A minibinder against a pyridoxamine 5'-phosphate oxidase family protein

The starting design is a 73-residue helical minibinder that lays its second and third helices across a largely hydrophobic face of its target, a pyridoxamine 5'-phosphate oxidase family protein from Flavobacteriaceae. Nothing here was tested at the bench, so all structures and binding effects are computed.

Target: MPKYLSKVECLKEIKREYVAKLGYISKESPFIVPITYFYDEKENSIIAFSTFGHKIESMREKAAVCLYLDKIVSVKEWKTILIHGEYEELDKIDHEFYLEKLGQGVKDILNIKDQKNTREMEEFSNVKFLKGDPIVFQIKIWDITGRFMG

Starting binder: GSSSSEESRREARESVEELEQLVADHPDGDYSDDEVSQIVRYAFAAFELALNNGDEDVLRRLGDALEKYMKSR

Backbone model:
Amino acid sequence: MPKYLSKVECLKEIKREYVAKLGYISKESPFIVPITYFYDEKENSIIAFSTFGHKIESMREKAAVCLYLDKIVSVKEWKTILIHGEYEELDKIDHEFYLEKLGQGVKDILNIKDQKNTREMEEFSNVKFLKGDPIVFQIKIWDITGRFMG
Amino acid sequence: GSSSSEESRREARESVEELEQLVADHPDGDYSDDEVSQIVRYAFAAFELALNNGDEDVLRRLGDALEKYMKSR
């Protein structure tokens, strides 16, 4: 029987991960793409980077979004986290702030205490983000729900 | 395939090398806005590619380069 994760347990998993599935709406249709992110504990928000494209254009028009993470071992052992939030572009402090978060994220990954974090990173869609101006954005977290079995 | 995986690994190394070079070229920490944007692009590319490839060496170099960047600014 599935159970609920506490908010503390959810945030622990969110901080430990760096890839999630981003859900956004374009013209009443839902879309899901992978994004690389960092959790900003101070602001309780998700920080991410992108270049201009369909998701940025769509989120500028409709800022309500979700983020989904999971770890599924079997039908009897799994964990899922769903975040509801709001897209907001970061303007004036964006590049330095993002680089600081990225550097911290790299240190956290390399300082691995959890060798069990084997989730595949195959969901990266396109790694050629060397074109166009970078867009640093945040997702202000409104709600977090976590469930698990096993 | 393995050839696309090898290309991805090469691109990860090239991205962190470009970042390292940008940092080395600015010992005074005096970067233009365009140069900071380039640092963000190379750092992001190196990070995503290294994560996808499981390349701990690129991740370590990225972390070192970003630390040098932050100290120089």
């Amino acid at each position: 029987m599935p159970k609920y994760l506490s908010k503390v347990e959810c945030l622990k998993e969110i901080k430990r991960e760096y890839v999630a599935k981003l859900g956004y709406i374009s013209k009443e249709s839902p879309f899901i793409v992978p994004i690389t992110y960092f959790y900003d504990e101070k602001e309780n928000s998700i920080i991410a980077f992108s270049t201009f494209g369909h998701k940025i254009e769509s989120m500028r028009e409709k800022a309500a979004v979700c983020l989904y993470l999971d770890k599924i071992v079997s039908v009897k052992e799994w964990k899922t986290i769903l975040i509801h939030g709001e897209y907001e572009e970061l303007d004036k402090i964006d590049h330095e702030f993002y680089l600081e978060k990225l550097g911290q994220g790299v240190k956290d990954i390399l300082n691995i205490k959890d060798q069990k974090n084997t989730r595949e990173m195959e969901e990266f869609s396109n790694v050629k983000f060397l074109k166009g101006d970078p867009i640093v954005f945040q997702i202000k977290i409104w709600d977090i729900t976590g469930r698990f079995m096993g | 395939g393995s050839s696309s995986s090898e290309e991805s690994r090469r691109e990860a190394r090239e991205s962190v090398e470009e970042l390292e070079q940008l940092v080395a070229d600015h010992p005074d920490g005096d970067y233009s806005d365009d140069e900071v944007s380039q640092i963000v692009r190379y750092a992001f590319a190196a990070f995503e590619l290294a994560l996808n490839n499981g390349d701990e060496d690129v991740l370590r170099r990225l972390g070192d380069a970003l630390e040098k960047y932050m100290k120089s600014r």

The binder's second helix reaches target strand residues Thr36 and Phe49 and the loop from Met121 to Pro134. Its third follows the helical surface from target Glu96 to Leu110. Every change below is on the binder.

The first trial pairs Asp33→Glu, at a position with no lasting target contact, with Leu51→Met, where the second-helix leucine rests on target Met121. With both introduced, predicted binding improves, and they are kept. Glu33 stays free, while Met51 reaches target Tyr18, Thr36 and Ile109. That reach may help, but the pair does not show which change matters.

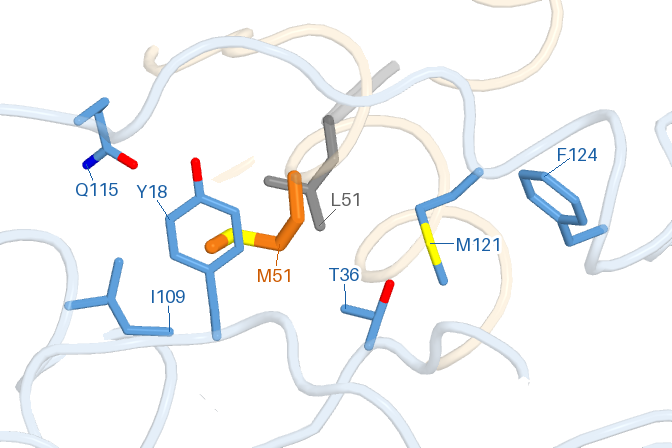
Leu51→Met near target Tyr18, Thr36 and Ile109, with the old side chain gray, the new one orange and target residues blue. Each close-up shows one of several predicted models, with close polar atoms joined by dashes; the discussion ignores those that don't recur across predictions.

Next is Ala43→Tyr, where the second-helix alanine grazes target Leu99 and Leu102. The variant is predicted to be a far worse binder than the best design so far. It cannot be placed reliably on the target, probably because the helix sits too close here to admit a ring.

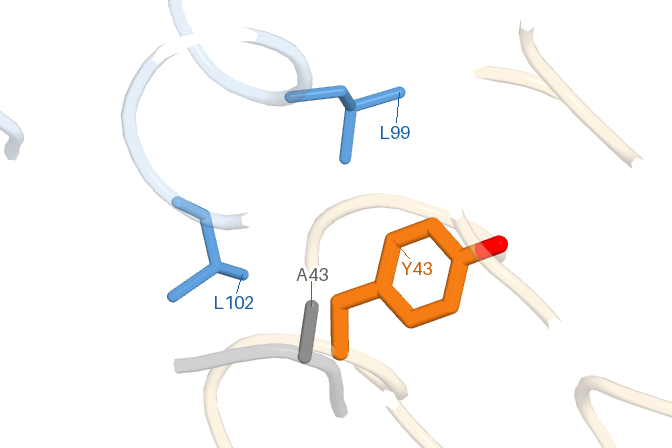
Ala43→Tyr beside target Leu99 and Leu102.

Phe44→His alters the adjacent residue, which lies against target Phe49 and Tyr98. Predicted affinity increases, and the change is kept. Histidine retains both partners, adds target Ser50, Thr51 and Pro134, and hydrogen bonds to Tyr98. A smaller, polar ring seems to suit this mix of aromatic and hydroxyl groups.

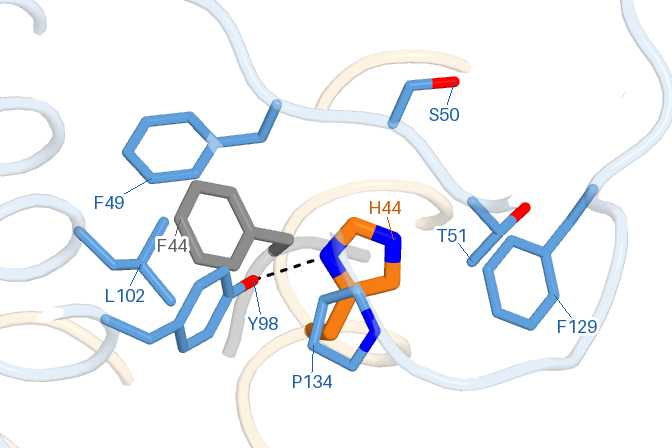
Phe44→His among target Phe49, Ser50, Thr51, Tyr98 and Pro134.

The following trial combines Asp55→Gln, Glu56→Gln and Arg73→Glu. Asp55 skims target Met121, while Glu56 and Arg73 form salt bridges with target Lys113 and Glu96, respectively. Together the changes weaken predicted binding. Gln55 loses contact, both bridges go, and Glu73 puts negative charge beside target Glu96, a plausible part of the cost.

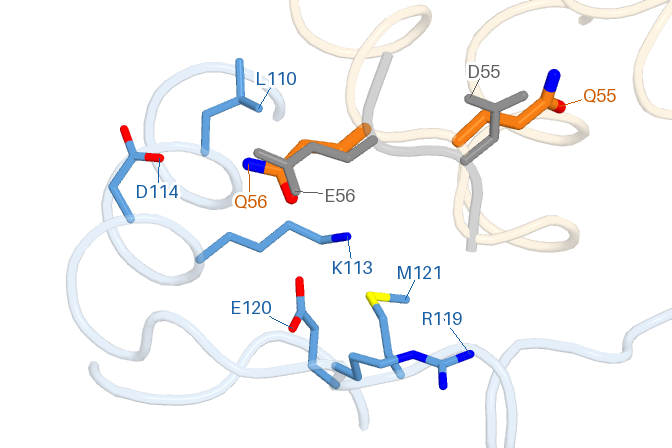
Asp55→Gln and Glu56→Gln near target Lys113, Asp114 and Met121.

Ala45→Val, Phe47→His and Glu56→Asp come next. Ala45 touches target Phe129, Glu56 pairs with target Lys113, and Phe47 sits among target Thr36, Phe49, Leu102, Val106 and Ile109. This variant is a worse binder in the model. Asp56 preserves the bridge and Val45 brushes target Leu130, but His47 holds only Phe49 and Leu102. I suspect this greasy pocket suits histidine poorly, though that change is not isolated.

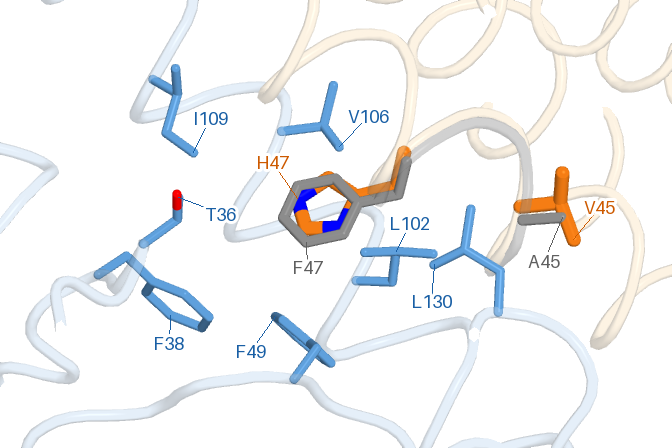
Phe47→His and Ala45→Val with target Phe49, Leu102, Val106, Ile109 and Leu130.

Met51→Leu restores the original residue where methionine spans target Tyr18, Thr36, Ile109 and Met121. Computed affinity matches that of the best design so far, and methionine stays. Leucine keeps only Thr36, so the wider reach apparently adds little and cannot by itself explain the first trial.

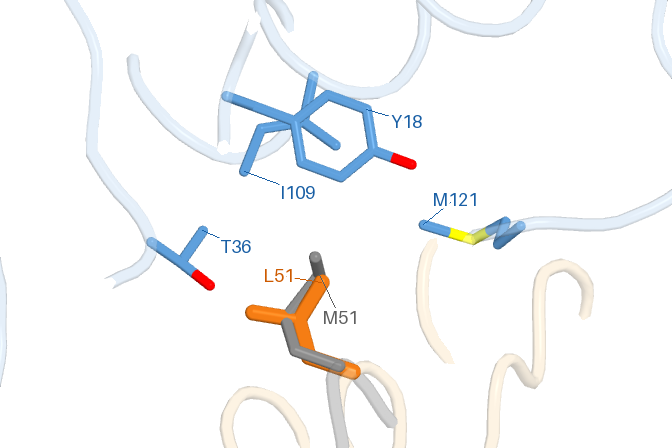
Met51→Leu near target Tyr18, Thr36, Ile109 and Met121.

Val40→Ser, Gly54→Met and Arg60→His arrive together. Val40 nestles among target His95, Tyr98, Leu99 and Pro134, Gly54 lies near target Met121, and Arg60 touches target Leu110 and pairs with Asp114. Predicted binding is essentially unchanged, and none is kept. Ser40 hydrogen bonds to His95 and Met54 meets Met121, perhaps offsetting the lost Pro134 contact and salt bridge.

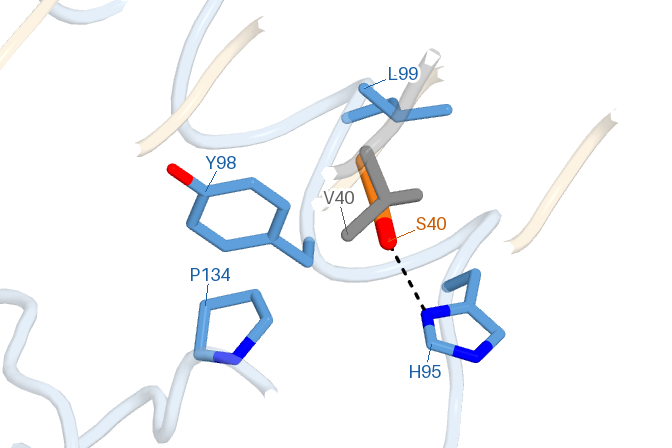
Val40→Ser beside target His95, Tyr98, Leu99 and Pro134.

Val40→Arg, His44→Phe and Met51→Arg then alter the valine against target Leu99, the histidine bonded to target Tyr98 and the methionine against target Ile109. The variant is expected to bind far worse. Arg40 forms a salt bridge with target Asp133 and Arg51 a hydrogen bond to target Thr36, but the Tyr98 bond disappears and the binder shifts. Reversing the histidine's gain probably contributes, as may placing long charged side chains on hydrophobic surface.

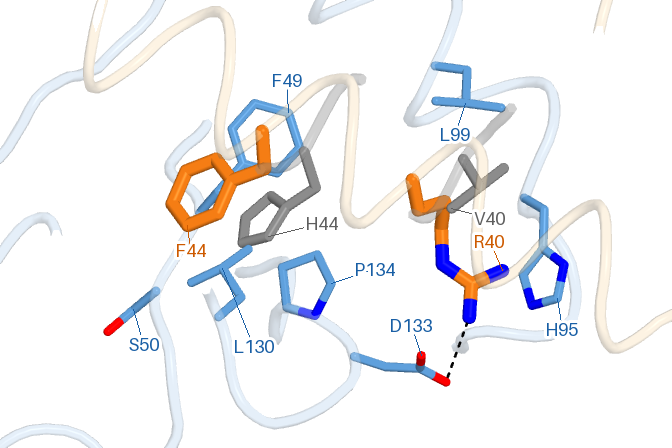
His44→Phe and Val40→Arg near target Phe49, His95, Asp133 and Pro134.

The next trial joins Ala45→Val, Met51→Leu and Met70→Phe. Ala45 meets target Phe129, Met51 lies by target Tyr18 and Ile109, and Met70, on the third helix, covers target Leu99 and Glu100. Predicted affinity rises, and all three are carried forward. Val45 meets target Val127, Phe70 keeps methionine's partners, Leu51 makes only light contact, and binder Ser37 gains a hydrogen bond to target His95. Since Met51→Leu was neutral alone, the added hydrophobic bulk at 45 or 70 is the likelier source.

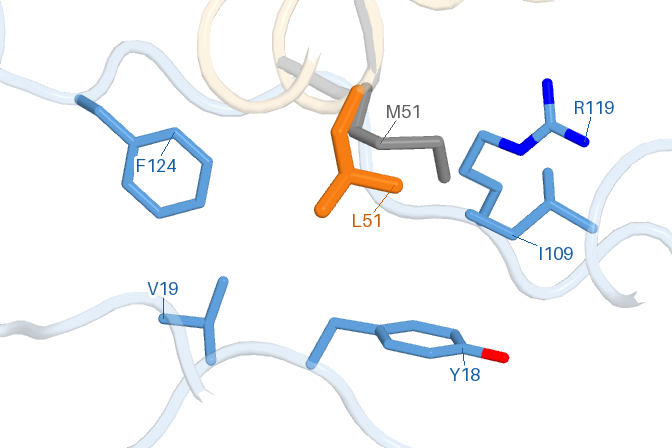
Met51→Leu near target Tyr18, Val19 and Ile109, with the old binder laid onto the new pose.

Val40→Thr and Phe70→Trp change residues that both touch target Leu99, with the valine also meeting target Phe49, His95 and Tyr98. With this pair, predicted binding is greatly weakened. Thr40 hydrogen bonds to His95 but leaves Phe49 and Leu99, Trp70 extends to target Glu96, and the binder moves. Serine at 40 was tolerated in other company, so polarity alone is a doubtful explanation, and the larger ring may share the blame.

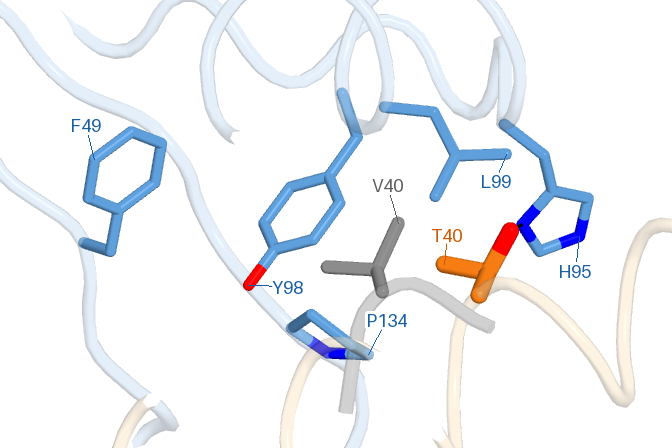
Val40→Thr among target Phe49, His95, Tyr98 and Leu99.

In Ser37→Gln, Ile39→Tyr and Tyr69→Arg, the serine is hydrogen bonded to target His95, the isoleucine touches target Leu99, and the tyrosine rests on Leu99 while bonding to target Glu96. The model makes this a worse binder than the best design so far. Gln37 loses the hydrogen bond, Tyr39 stays on Leu99, and Arg69 leaves Leu99 while forming a salt bridge with Glu96. The charge pair apparently does not repay the losses.

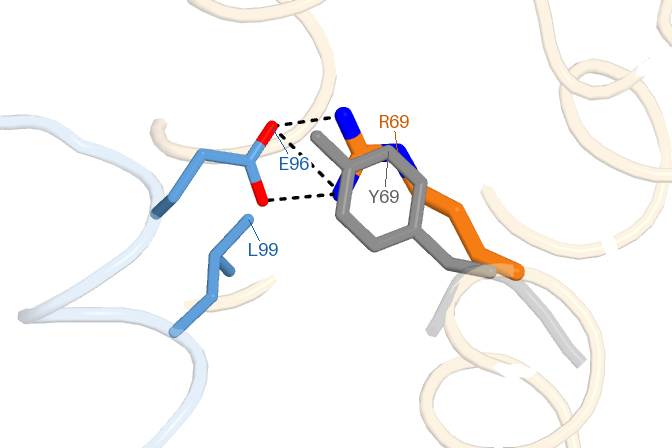
Tyr69→Arg beside target Glu96 and Leu99.

Leu59→Ile changes only the shape of a third-helix residue lying on target Val106 and Leu110. Computed affinity falls sharply. Isoleucine trades Val106 for target Met121, the binder shifts, and its Ser37 loses the bond to target His95. Branching next to the backbone may upset how this helix seats.

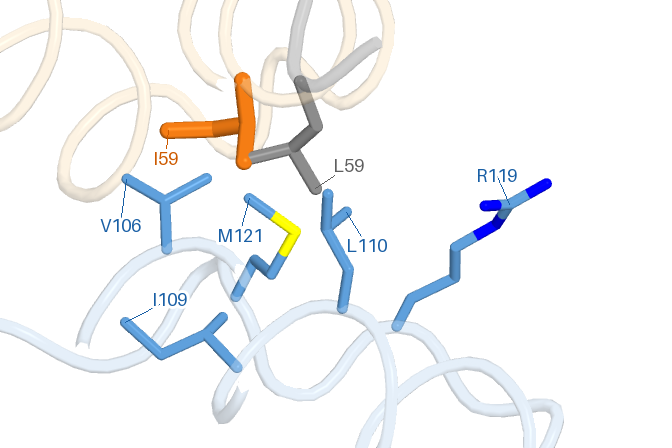
Leu59→Ile near target Val106, Leu110 and Met121.

Leu51→Glu replaces a side chain in light contact with target Tyr18, Val19 and Ile109. Predicted binding is much weakened. Glutamate presses against Tyr18 and Ile109 with no salt bridge, so the likely cost is shielding a charge from water without compensation.

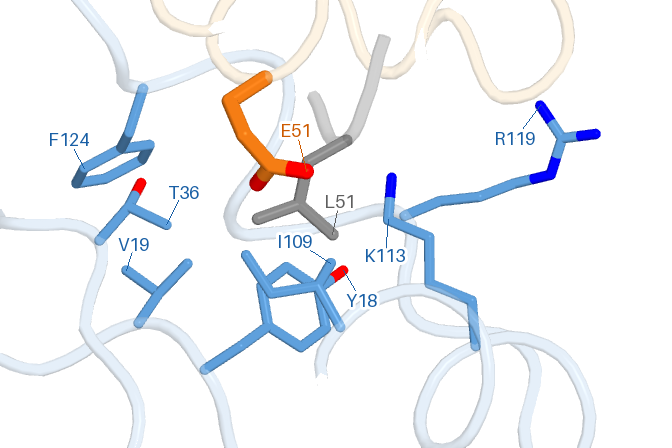
Leu51→Glu near target Tyr18, Val19 and Ile109.

Ile39→Ala and Glu56→Leu alter residues that now rest on target Leu99 and Leu110, respectively. The variant is predicted to be a better binder, and both changes are kept. Each new side chain only brushes its old partner, while binder Val36 gains contact with target Glu96. The contacts do not readily explain the gain.

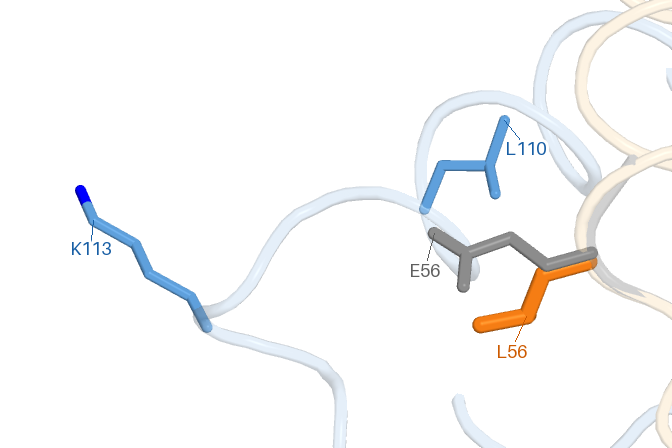
Glu56→Leu near target Leu110 and Lys113.

Phe47→Leu and Glu48→Arg follow. The ring now lies among target Tyr18, Thr36, Phe38, Leu102, Val106 and Ile109, and the glutamate hydrogen bonds to Thr36 and touches target Phe124. Modelled affinity drops steeply. Leu47 retains only Leu102, while Arg48 lies along Phe124 and target Val127 without the hydrogen bond. An underfilled pocket and the lost bond could both contribute.

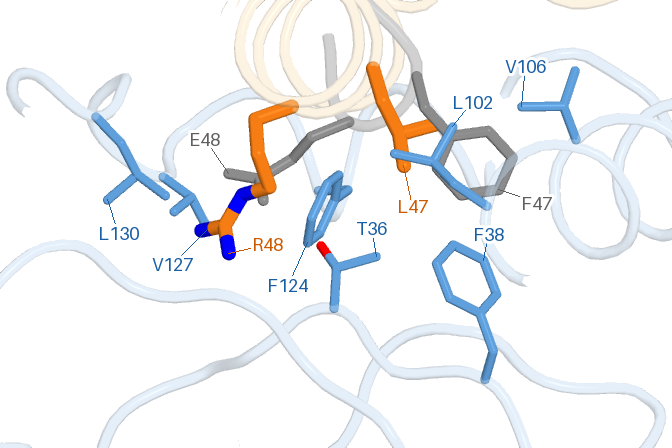
Phe47→Leu and Glu48→Arg with target Thr36, Phe38, Leu102, Val106 and Phe124.

Val40→Ala and Leu51→Ile change the valine among target Phe49, His95, Tyr98 and Leu99 and the leucine near target Tyr18 and Ile109. Together they weaken predicted binding severely. Ala40 only grazes the valine's partners, and Ile51 skims Ile109 and target Met121. Looser packing at 40 may matter, though the earlier serine result leaves room for the branched isoleucine to be responsible.

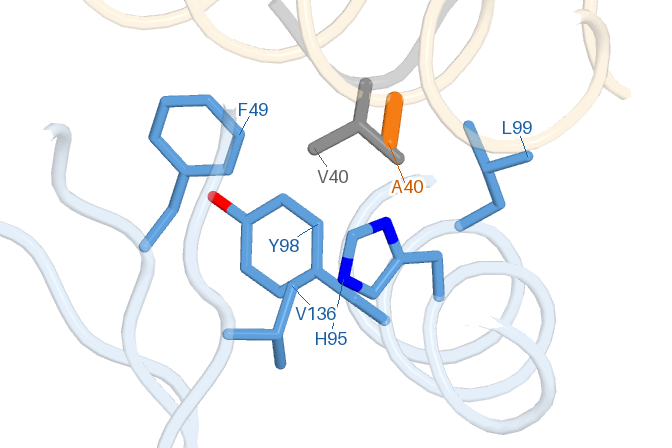
Val40→Ala among target Phe49, His95, Tyr98 and Leu99.

Asn52→Asp, Leu59→Asn and Arg60→Tyr all affect light contacts, the first with the target loop from Met121 to Phe124 and the others around target Leu110. This variant is expected to bind far worse. Asp52 meets target Ser125, while Asn59 and Tyr60 remain by Leu110. Given the isoleucine result, losing Leu59 is a reasonable suspect, but it is not isolated here.

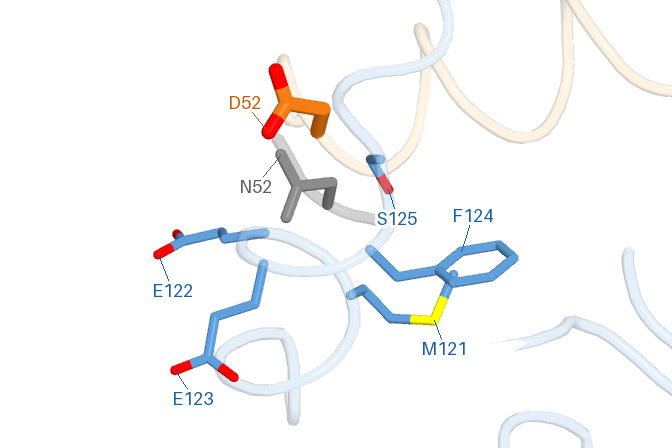
Asn52→Asp beside the target loop from Met121 to Ser125.

Ser4→Ala, away from the interface, comes with Arg41→Tyr and Leu62→Val. Arg41 hydrogen bonds to the backbone of target Leu130 and Gly132, and Leu62 lies on target Leu102 and Val106. Predicted affinity matches that of the best design so far, which stays as it is. Ala4 remains free, Tyr41 loses the backbone bonds, and Val62 only skims its partners, suggesting that these interactions are dispensable in this combination.

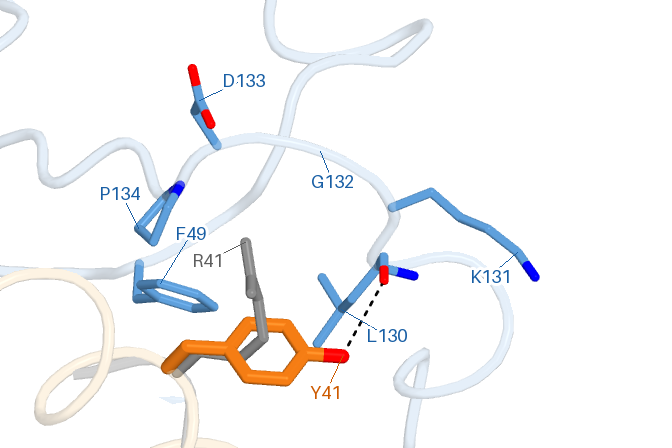
Arg41→Tyr near target Phe49, Leu130, Gly132 and Pro134.

Arg41→Met, His44→Phe and Glu48→Asn replace residues hydrogen bonded to the target's loop backbone, Tyr98 and Thr36, respectively. Predicted binding is greatly weakened. Asn48 preserves its bond, but Met41 and Phe44 keep only contact with target Phe49. Since Arg41 could be replaced in the previous trial and histidine outperformed phenylalanine alone, position 44 is the leading suspect.

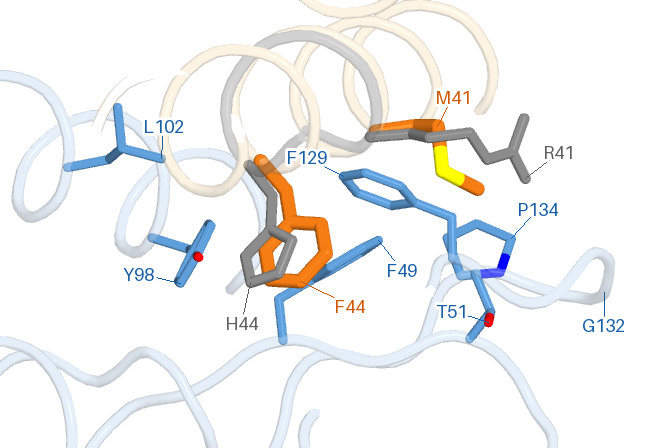
Arg41→Met and His44→Phe near target Phe49, Tyr98, Gly132 and Pro134.

The best design overall carries Asp33→Glu, Ile39→Ala, Phe44→His, Ala45→Val, Glu56→Leu and Met70→Phe, with leucine restored at 51. It is predicted to bind far better than the start, with a confidently modelled interface.

Final binder: GSSSSEESRREARESVEELEQLVADHPDGDYSEDEVSQAVRYAHVAFELALNNGDLDVLRRLGDALEKYFKSR

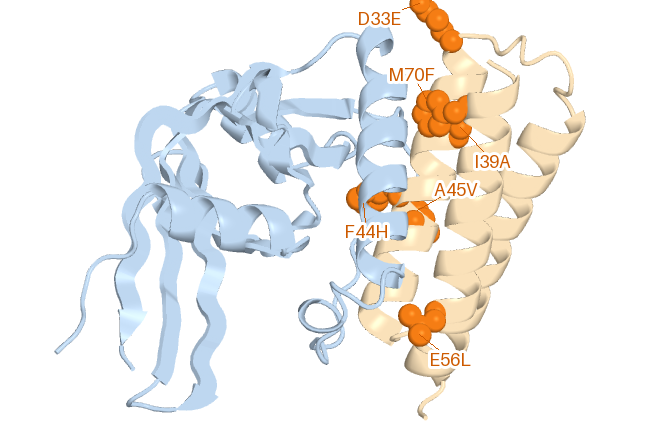
The final complex, with the target pale blue, the binder pale orange and side chains that differ from the start as orange spheres.

The predictions favor a close-fitting second helix with a hydrophobic core and well-placed hydrogen bonds. The clearest single-change evidence is for histidine at binder position 44, bonded to target Tyr98, a small residue at 43, leucine at 59, and an uncharged residue such as leucine or methionine at 51. Combined changes also support Phe47 in the pocket by target Leu102, Val106 and Ile109, Val40 against target Phe49 and Leu99, and hydrogen bonds from binder Ser37 and Glu48 to target His95 and Thr36. Toward the edges, the favored design puts Val45 on target Val127, Tyr69 and Phe70 over target Leu99, and Arg73 opposite target Glu96.

The predictions argue against a large ring at 43, isoleucine at 59, glutamate at 51 and, less directly, a smaller side chain at 47 or an acid facing target Glu96. They also discourage trading a snug fit for extra salt bridges, since several variants gain one and are still predicted to bind worse.